# Editing a minibinder against the ATP synthase epsilon chain

The target was the ATP synthase epsilon chain from Lachnospiraceae: MEALMQLQIITPDHLMCDESVKMVEMRTAEGEIGVLPGHIPVTVMMAPGVTHITKADGSIRHIAIHDGFVEIQPDKVSIMAEIAEWPEEVDLDRAKAALSRARERITNPGPDTDIARARRAWARAAARIELLTREW

The starting minibinder was: MKISKYRGFLALTKDDDPSSGILQLRIKNPTPEEIERLKRFVLEILKKAGVPEEEAKRIAEEFIRRVR

Modelled complex:
């Protein structure tokens, strides 16, 4: 029996998740971080990506997290996300179109193209596509 | 304090106990700037865990070498 910790995922409008979990795997500015109960306290910025939630029963849920930060404590993980999306909330065709537009701006930039913004849009779209198409 | 692997992550753990893990991290194709930032992050984590400075420096260097 593995130890548990509380996971909260909060956006400005919703409490997306508040449950006991065995592990959370997240994409952050420092890289991909796995969190188990007992993790040293740290706060890091989230990067666009799919977060993997290993529930108390051992099953795994996946959620796309875009922009935000995570506060890690030994018994609790709090993700404050600007946008968080379960698979049911993502439109694959719109995500593919957004990816294509962002890729075009990155590869064929105009004189006023903000490349950093285009790369972030690409990363968000890529995370949405991964959420829906990757076999977990 | 040891550097080990846990479920595909490079981990900092106490005596190979995964529940005592203070960091599990992986990063793909890090740039030199990302490596320098990560080194400072790992040192901060080790300092918070009470690791003496000289030992923390050695562990952080080894961690960075393995993450590449």
């Amino acid at each position: 029996m593995e130890a548990l910790m509380q996971l909260q995922i909060i956006t400005p409008d919703h409490l997306m998740c508040d449950e006991s979990v065995k592990m959370v795997e997240m994409r952050t500015a420092e890289g991909e971080i796995g969190v188990l109960p007992g993790h040293i306290p740290v706060t890091v910025m989230m990067a666009p990506g799919v977060t993997h939630i290993t529930k108390a029963d051992g099953s795994i849920r996946h959620i796309a997290i875009h922009d935000g930060f995570v506060e890690i404590q030994p018994d609790k993980v709090s993700i404050m996300a600007e946008i968080a999306e379960w698979p049911e909330e993502v439109d694959l065709d719109r995500a593919k179109a957004a990816l294509s537009r962002a890729r075009e701006r990155i590869t064929n930039p105009g004189p006023d193209t903000d490349i950093a913004r285009a790369r972030r849009a690409w990363a968000r779209a890529a995370a949405r596509i991964e959420l829906l198409t990757r076999e977990w | 304090m040891k550097i080990s692997k846990y479920r595909g992550f490079l981990a900092l753990t106490k005596d190979d106990d995964p529940s005592s893990g203070i960091l599990q991290l992986r990063i793909k194709n890090p740039t030199p700037e990302e490596i320098e930032r990560l080194k400072r992050f790992v040192l901060e984590i080790l300092k918070k865990a009470g690791v003496p400075e000289e030992e923390a420096k050695r562990i952080a260097e080894e961690f960075i070498r393995r993450v590449r």

Every structure and outcome here came from computation, and none from measurement.

Mutant 1. Where F9Y/S19T/L38A was made, the binder's predicted affinity climbed. Binder Y9, on strand 2, lay against target M23, E25, E32, I33 and G34 just as the phenylalanine had, and added a hydrogen bond to target E25. The other edited positions had only grazed the target. The new hydroxyl was thus a plausible cause, though it was never tested alone. This mutant became the working design.

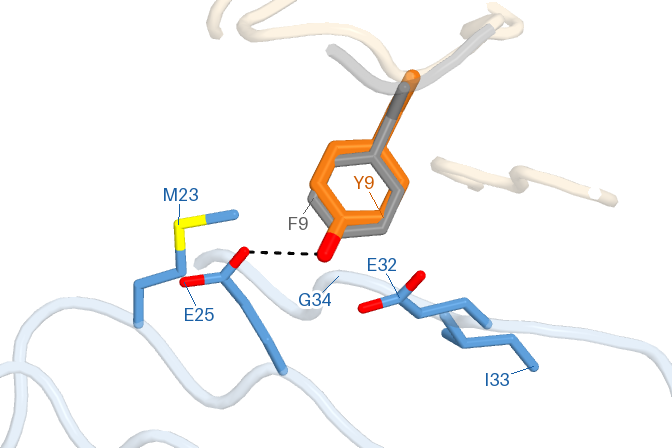
F9Y is shown with target M23, E25 and E32 to G34, with the old side chain gray, the new one orange and the target's residues blue. The close-ups each come from a single predicted structure, whose polar contacts are dashed; some don't hold up in repeat predictions, and the text doesn't count them.

Mutant 2. Consider Y9E/I22R/Q24M. Relative to the working design, predicted affinity was sharply lowered, and no reliable binding arrangement emerged. Binder I22 and Q24, on strand 3, had paired their backbones with target I40 and G34. Arginine may have suited the nonpolar target I40 poorly, while Y9E traded a ring for an acid beside target E25 and E32.

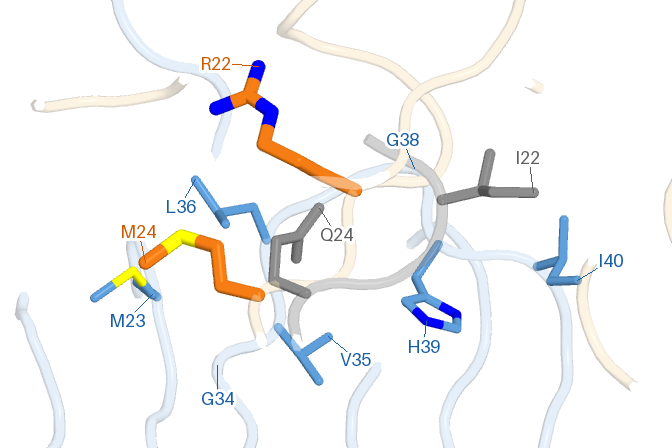
Q24M and I22R are shown with target G34, L36, H39 and I40.

Mutant 3. Against the target, F41N made for a far worse predicted binder, one that could not be placed with confidence. Binder F41, on helix 1, had rested against target E30, I33, V42 and V44. This lone edit suggested that a small polar amide could not replace a ring covering that largely hydrophobic patch.

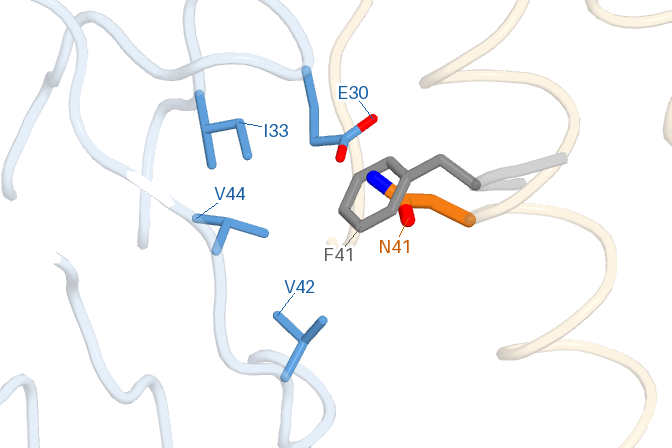
F41N is overlaid on the earlier pose beside target E30, I33, V42 and V44.

Mutant 4. The predicted binding outcome for Y6R/I22S/L23Q, compared with the working design, was a large loss, with the complex left uncertain. Binder Y6, on strand 1, had covered target M23 and L36, and binder I22 had covered target I40, whereas binder L23 only brushed target H39. Polar replacements may have weakened that packing or the binder's own fold.

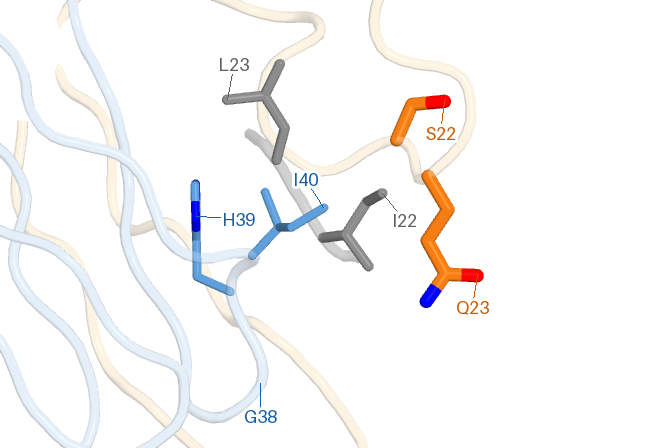
I22S and L23Q are overlaid on the earlier pose beside target G38, H39 and I40.

Mutant 5. Computationally, the binder carrying Y6V/L23S/Q24N bound much less favorably than the working design, and its placement was unreliable. Smaller side chains perhaps gave less cover to target M23, L36 and G34. Serine and asparagine might also have loosened binder strand 3, which ran along the target's backbone.

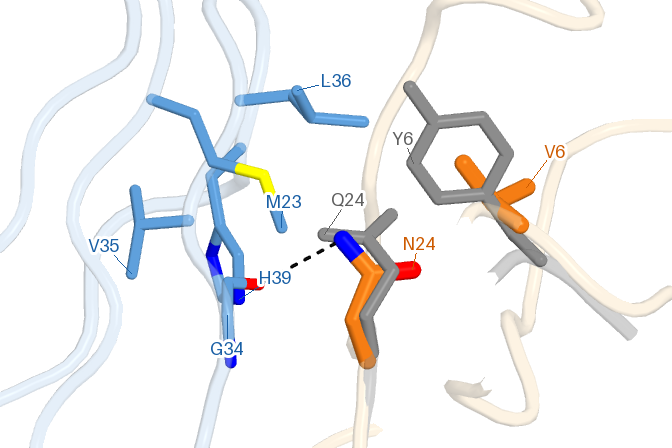
Q24N and Y6V appear with target M23, G34 and L36.

Mutant 6. With Y6R/F41R/A49E, predicted affinity fell steeply, leaving no trustworthy structure. F41R put a charge where a ring had met target I33, V42 and V44, and burying a charge is costly. That reading agreed with F41N, although the accompanying edits could have contributed.

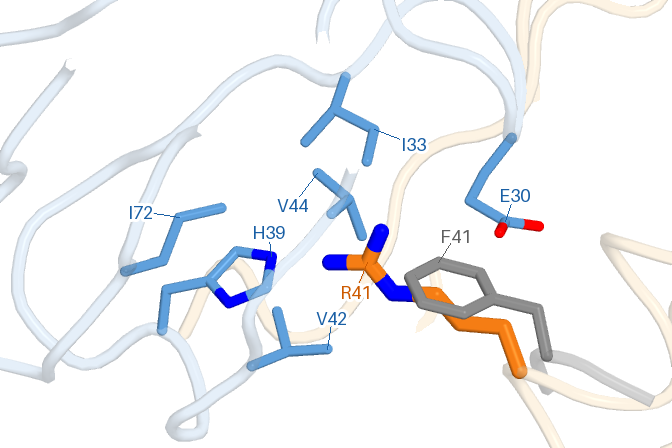
F41R is overlaid on the earlier pose near target E30, I33, V42 and V44.

Mutant 7. Take Y6R/Y9A/L25G. Modelled affinity was greatly lowered, and the new contacts could not be read. Alanine removed both the ring of binder Y9 and the hydroxyl that had bonded to target E25. Glycine removed the binder side chain lying on target G31 and may have made strand 3 too flexible.

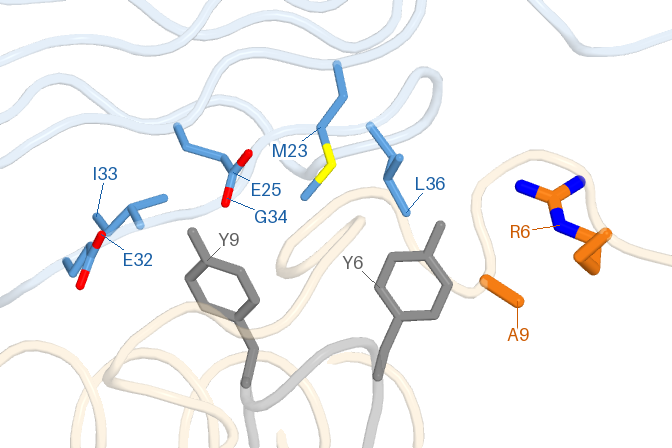
Y9A and Y6R are overlaid on the earlier pose near target M23, E25, E32 and L36.

Mutant 8. Y6E/I22V/K48M made for a much weaker binder in the prediction, with no dependable docking. Binder K48, on helix 1, had leaned on target I40 and donated a hydrogen bond to the backbone of target P41. Methionine could offer the packing but not that bond, and Y6E brought a charge toward nonpolar target M23 and L36. Either might have mattered.

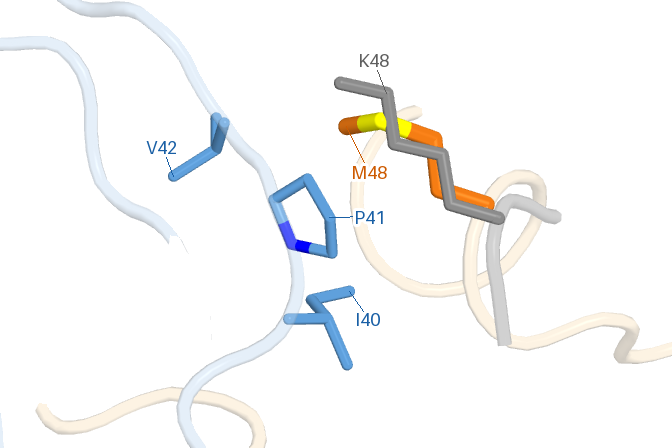
K48M is shown with target I40, P41 and V42.

Mutant 9. For T19S/L25K/A49E, the computed binding outcome was a heavy loss, and the binder's position was unresolved. T19S merely restored a starting loop residue. The new charges seemed likelier causes, since binder L25 had sat against target G31 and binder A49 had skimmed hydrophobic target I40.

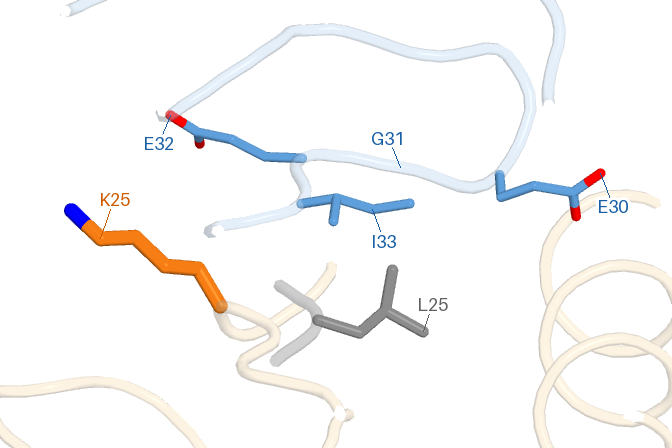
L25K is overlaid on the earlier pose beside target E30 to I33.

Mutant 10. In the computation, Y6R/Y9M/R37Q bound far less favorably than the working design, without a convincing complex. Binder R37, on helix 1, had formed a salt bridge with target E30 and a hydrogen bond to the backbone of target A29. Neutral glutamine could not keep the bridge, but removing both tyrosine rings may have been just as costly.

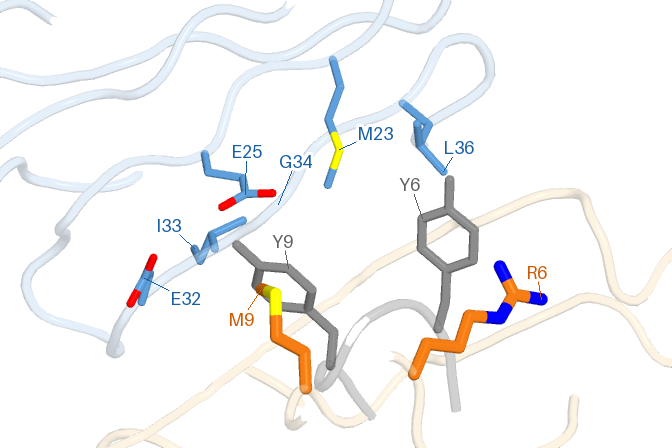
Y9M and Y6R appear with target M23, E25, E32 and L36.

Mutant 11. Where V67L was made, predicted affinity rose. Neither valine nor leucine at this position on binder helix 2 made steady contact with the target, so the contacts did not explain the gain. The edit joined the working design.

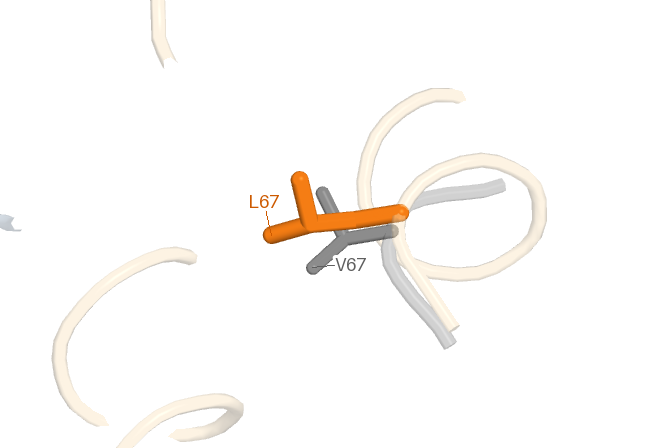
V67L is shown with no target residue near enough to be drawn.

Mutant 12. Consider Y9K/D15Y/I22F. Relative to the updated working design, expected affinity was much lower, and the binding geometry was uncertain. Lysine might have complemented target E25 and E32, but it lacked the flat face of binder Y9. Phenylalanine may have been too bulky beside target I40. Binder D15, in a loop, had no lasting target contact to lose.

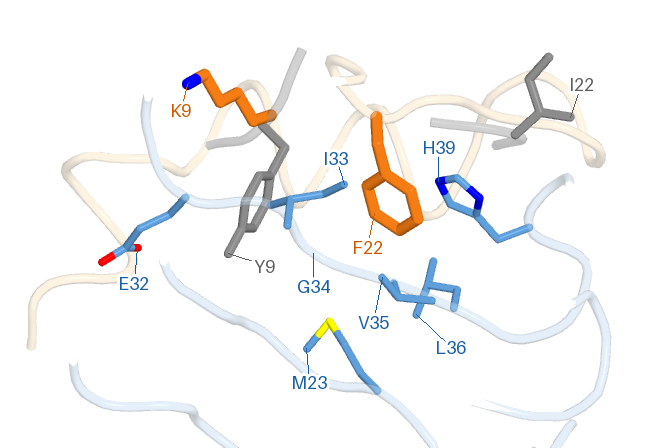
Y9K and I22F are shown with target M23, E32, G34 and H39.

Mutant 13. Against the target, Y9H/R26V/K48R made for a far poorer modelled binder, whose contacts could not be trusted. Valine could not keep the salt bridge from binder R26 to target E32. Histidine offered a smaller ring at binder position 9, and arginine a differently shaped charge near target P41. Their separate effects remained unknown.

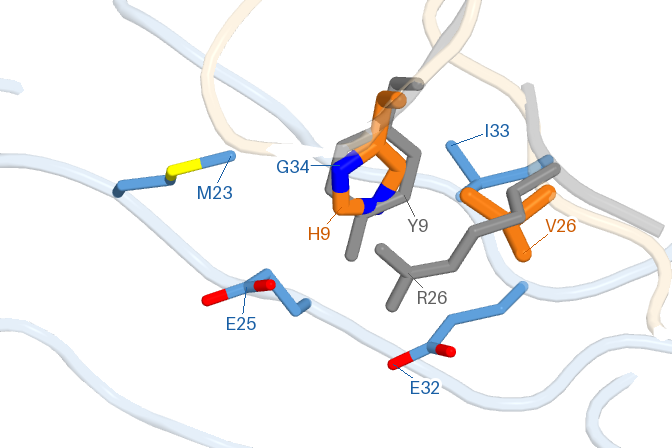
Y9H and R26V appear with target M23, E25 and E32 to G34.

Mutant 14. The predicted binding outcome for L23V/I27V/K48N was a large loss. Both valines stayed at the fringe of the interface, but the shorter binder N48 scarcely reached target I40 and P41, giving up the lysine's packing and hydrogen bond. Elsewhere, binder R37 lost its salt bridge to target E30, and binder I22 its backbone bond to target I40. The changes suggested that binder helix 1 sat less securely.

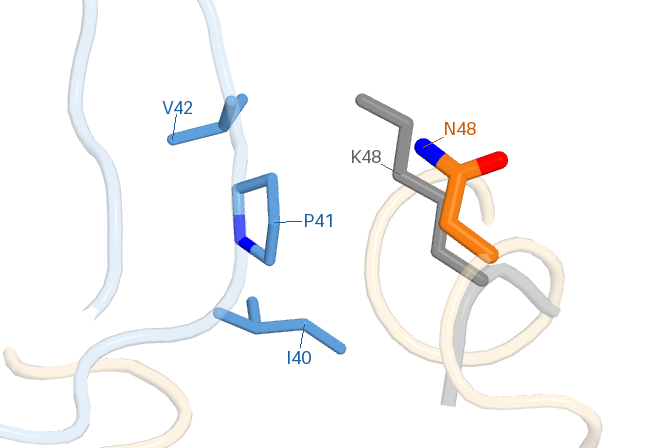
K48N is shown beside target I40, P41 and V42.

Mutant 15. Computationally, the binder carrying R7A/L25A/F41I bound much more weakly than the working design and found no assured position. Binder R7 had been marginal, while binder L25 had touched target G31. Isoleucine kept binder position 41 hydrophobic, hinting that the patch around target V42 also favored a ring's size and shape, though the alanines clouded that inference.

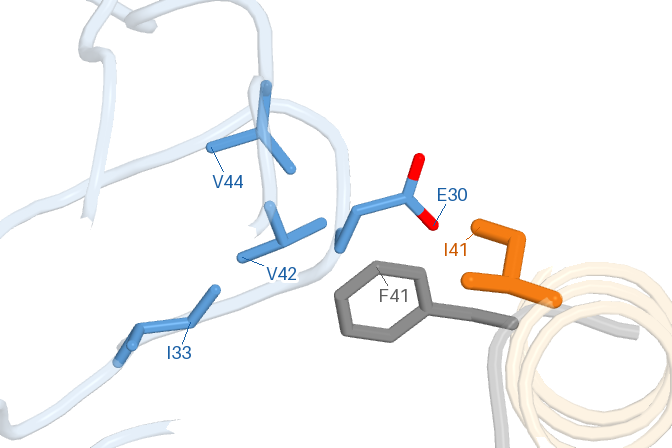
F41I is overlaid on the earlier pose beside target E30, I33, V42 and V44.

Mutant 16. With Q24L, predicted affinity was roughly preserved. Leucine kept the packing and backbone hydrogen bond with target G34, neither of which appeared to need glutamine's amide. The backbone bond from binder I22 to target I40 disappeared without evident net cost. The working design stayed as it was.

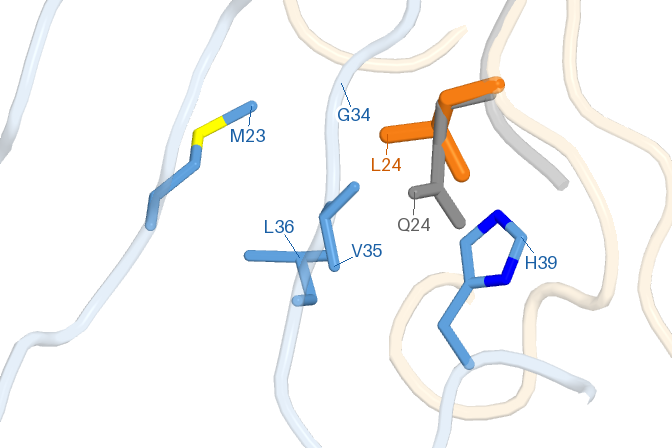
Q24L appears with target M23, G34, V35 and L36.

Mutant 17. Take R26E. Relative to the working design, computed affinity was lowered. Binder E26 kept the backbone bond with target E32 but lost the arginine's salt bridge and packing there, probably adding repulsion between acids. Binder I22 again lost its backbone bond to target I40, but Q24L had tolerated that, making the charge reversal the likelier explanation.

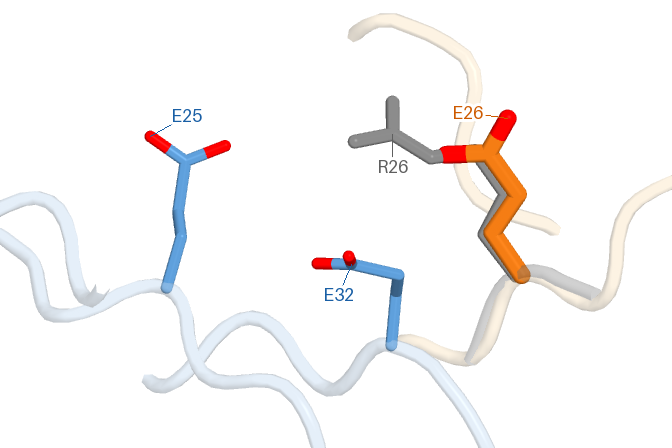
R26E is shown with target E25 and E32.

Mutant 18. Against the target, Y6L/I22V/Q24L made for a better predicted binder and became the working design. Binder V22 and L24 kept the backbone pairing, and L24 now also rested on target L36. Binder L6 only grazed that residue, while binder R7 took up contact with target M23. Since Q24L alone had been neutral, leucine perhaps reached target L36 only once the tyrosine had gone, but no single edit could be credited.

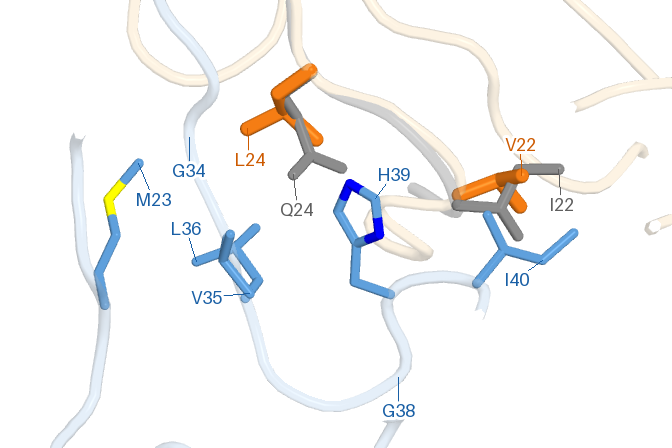
Q24L and I22V appear with target G34, L36, H39 and I40.

That mutant was the best design overall, predicted to bind far better than the start. It carried Y6L/F9Y/S19T/I22V/Q24L/L38A/V67L, giving the sequence: MKISKLRGYLALTKDDDPTSGVLLLRIKNPTPEEIERAKRFVLEILKKAGVPEEEAKRIAEEFIRRLR

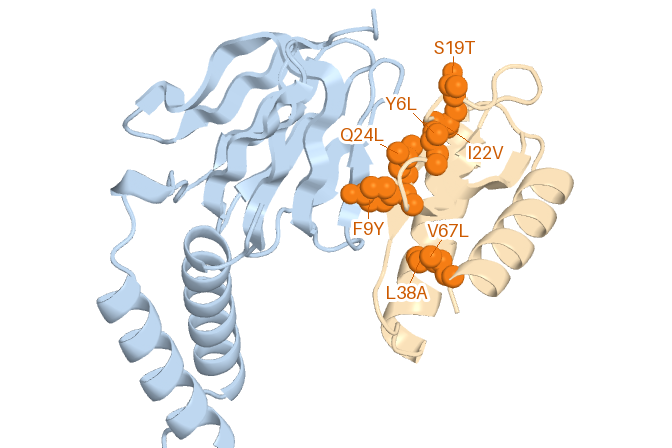
The whole final complex is shown with the target pale blue, the binder pale orange and side chains that differ from the start as orange spheres.

For this target, the predictions favored a binder strand whose backbone paired with target E32, G34 and I40. That strand carried aliphatic side chains at binder positions 22, 24 and 25, with glutamine tolerated at 24, and an arginine at 26 facing target E32. Beside it, binder Y9 supplied a broad ring and a hydrogen bond to target E25. On helix 1, binder F41 and the untested I45 covered the hydrophobic surface around target V42, binder R37 paired with target E30, and the long binder K48 reached target I40 and P41.

The clearest things to avoid, each isolated by a single edit, were a small polar residue at binder position 41 and an acid at 26. Less directly, the combined edits argued against replacing binder Y9, R37 or K48, or putting charges at binder positions 6, 22, 25, 41 or 49.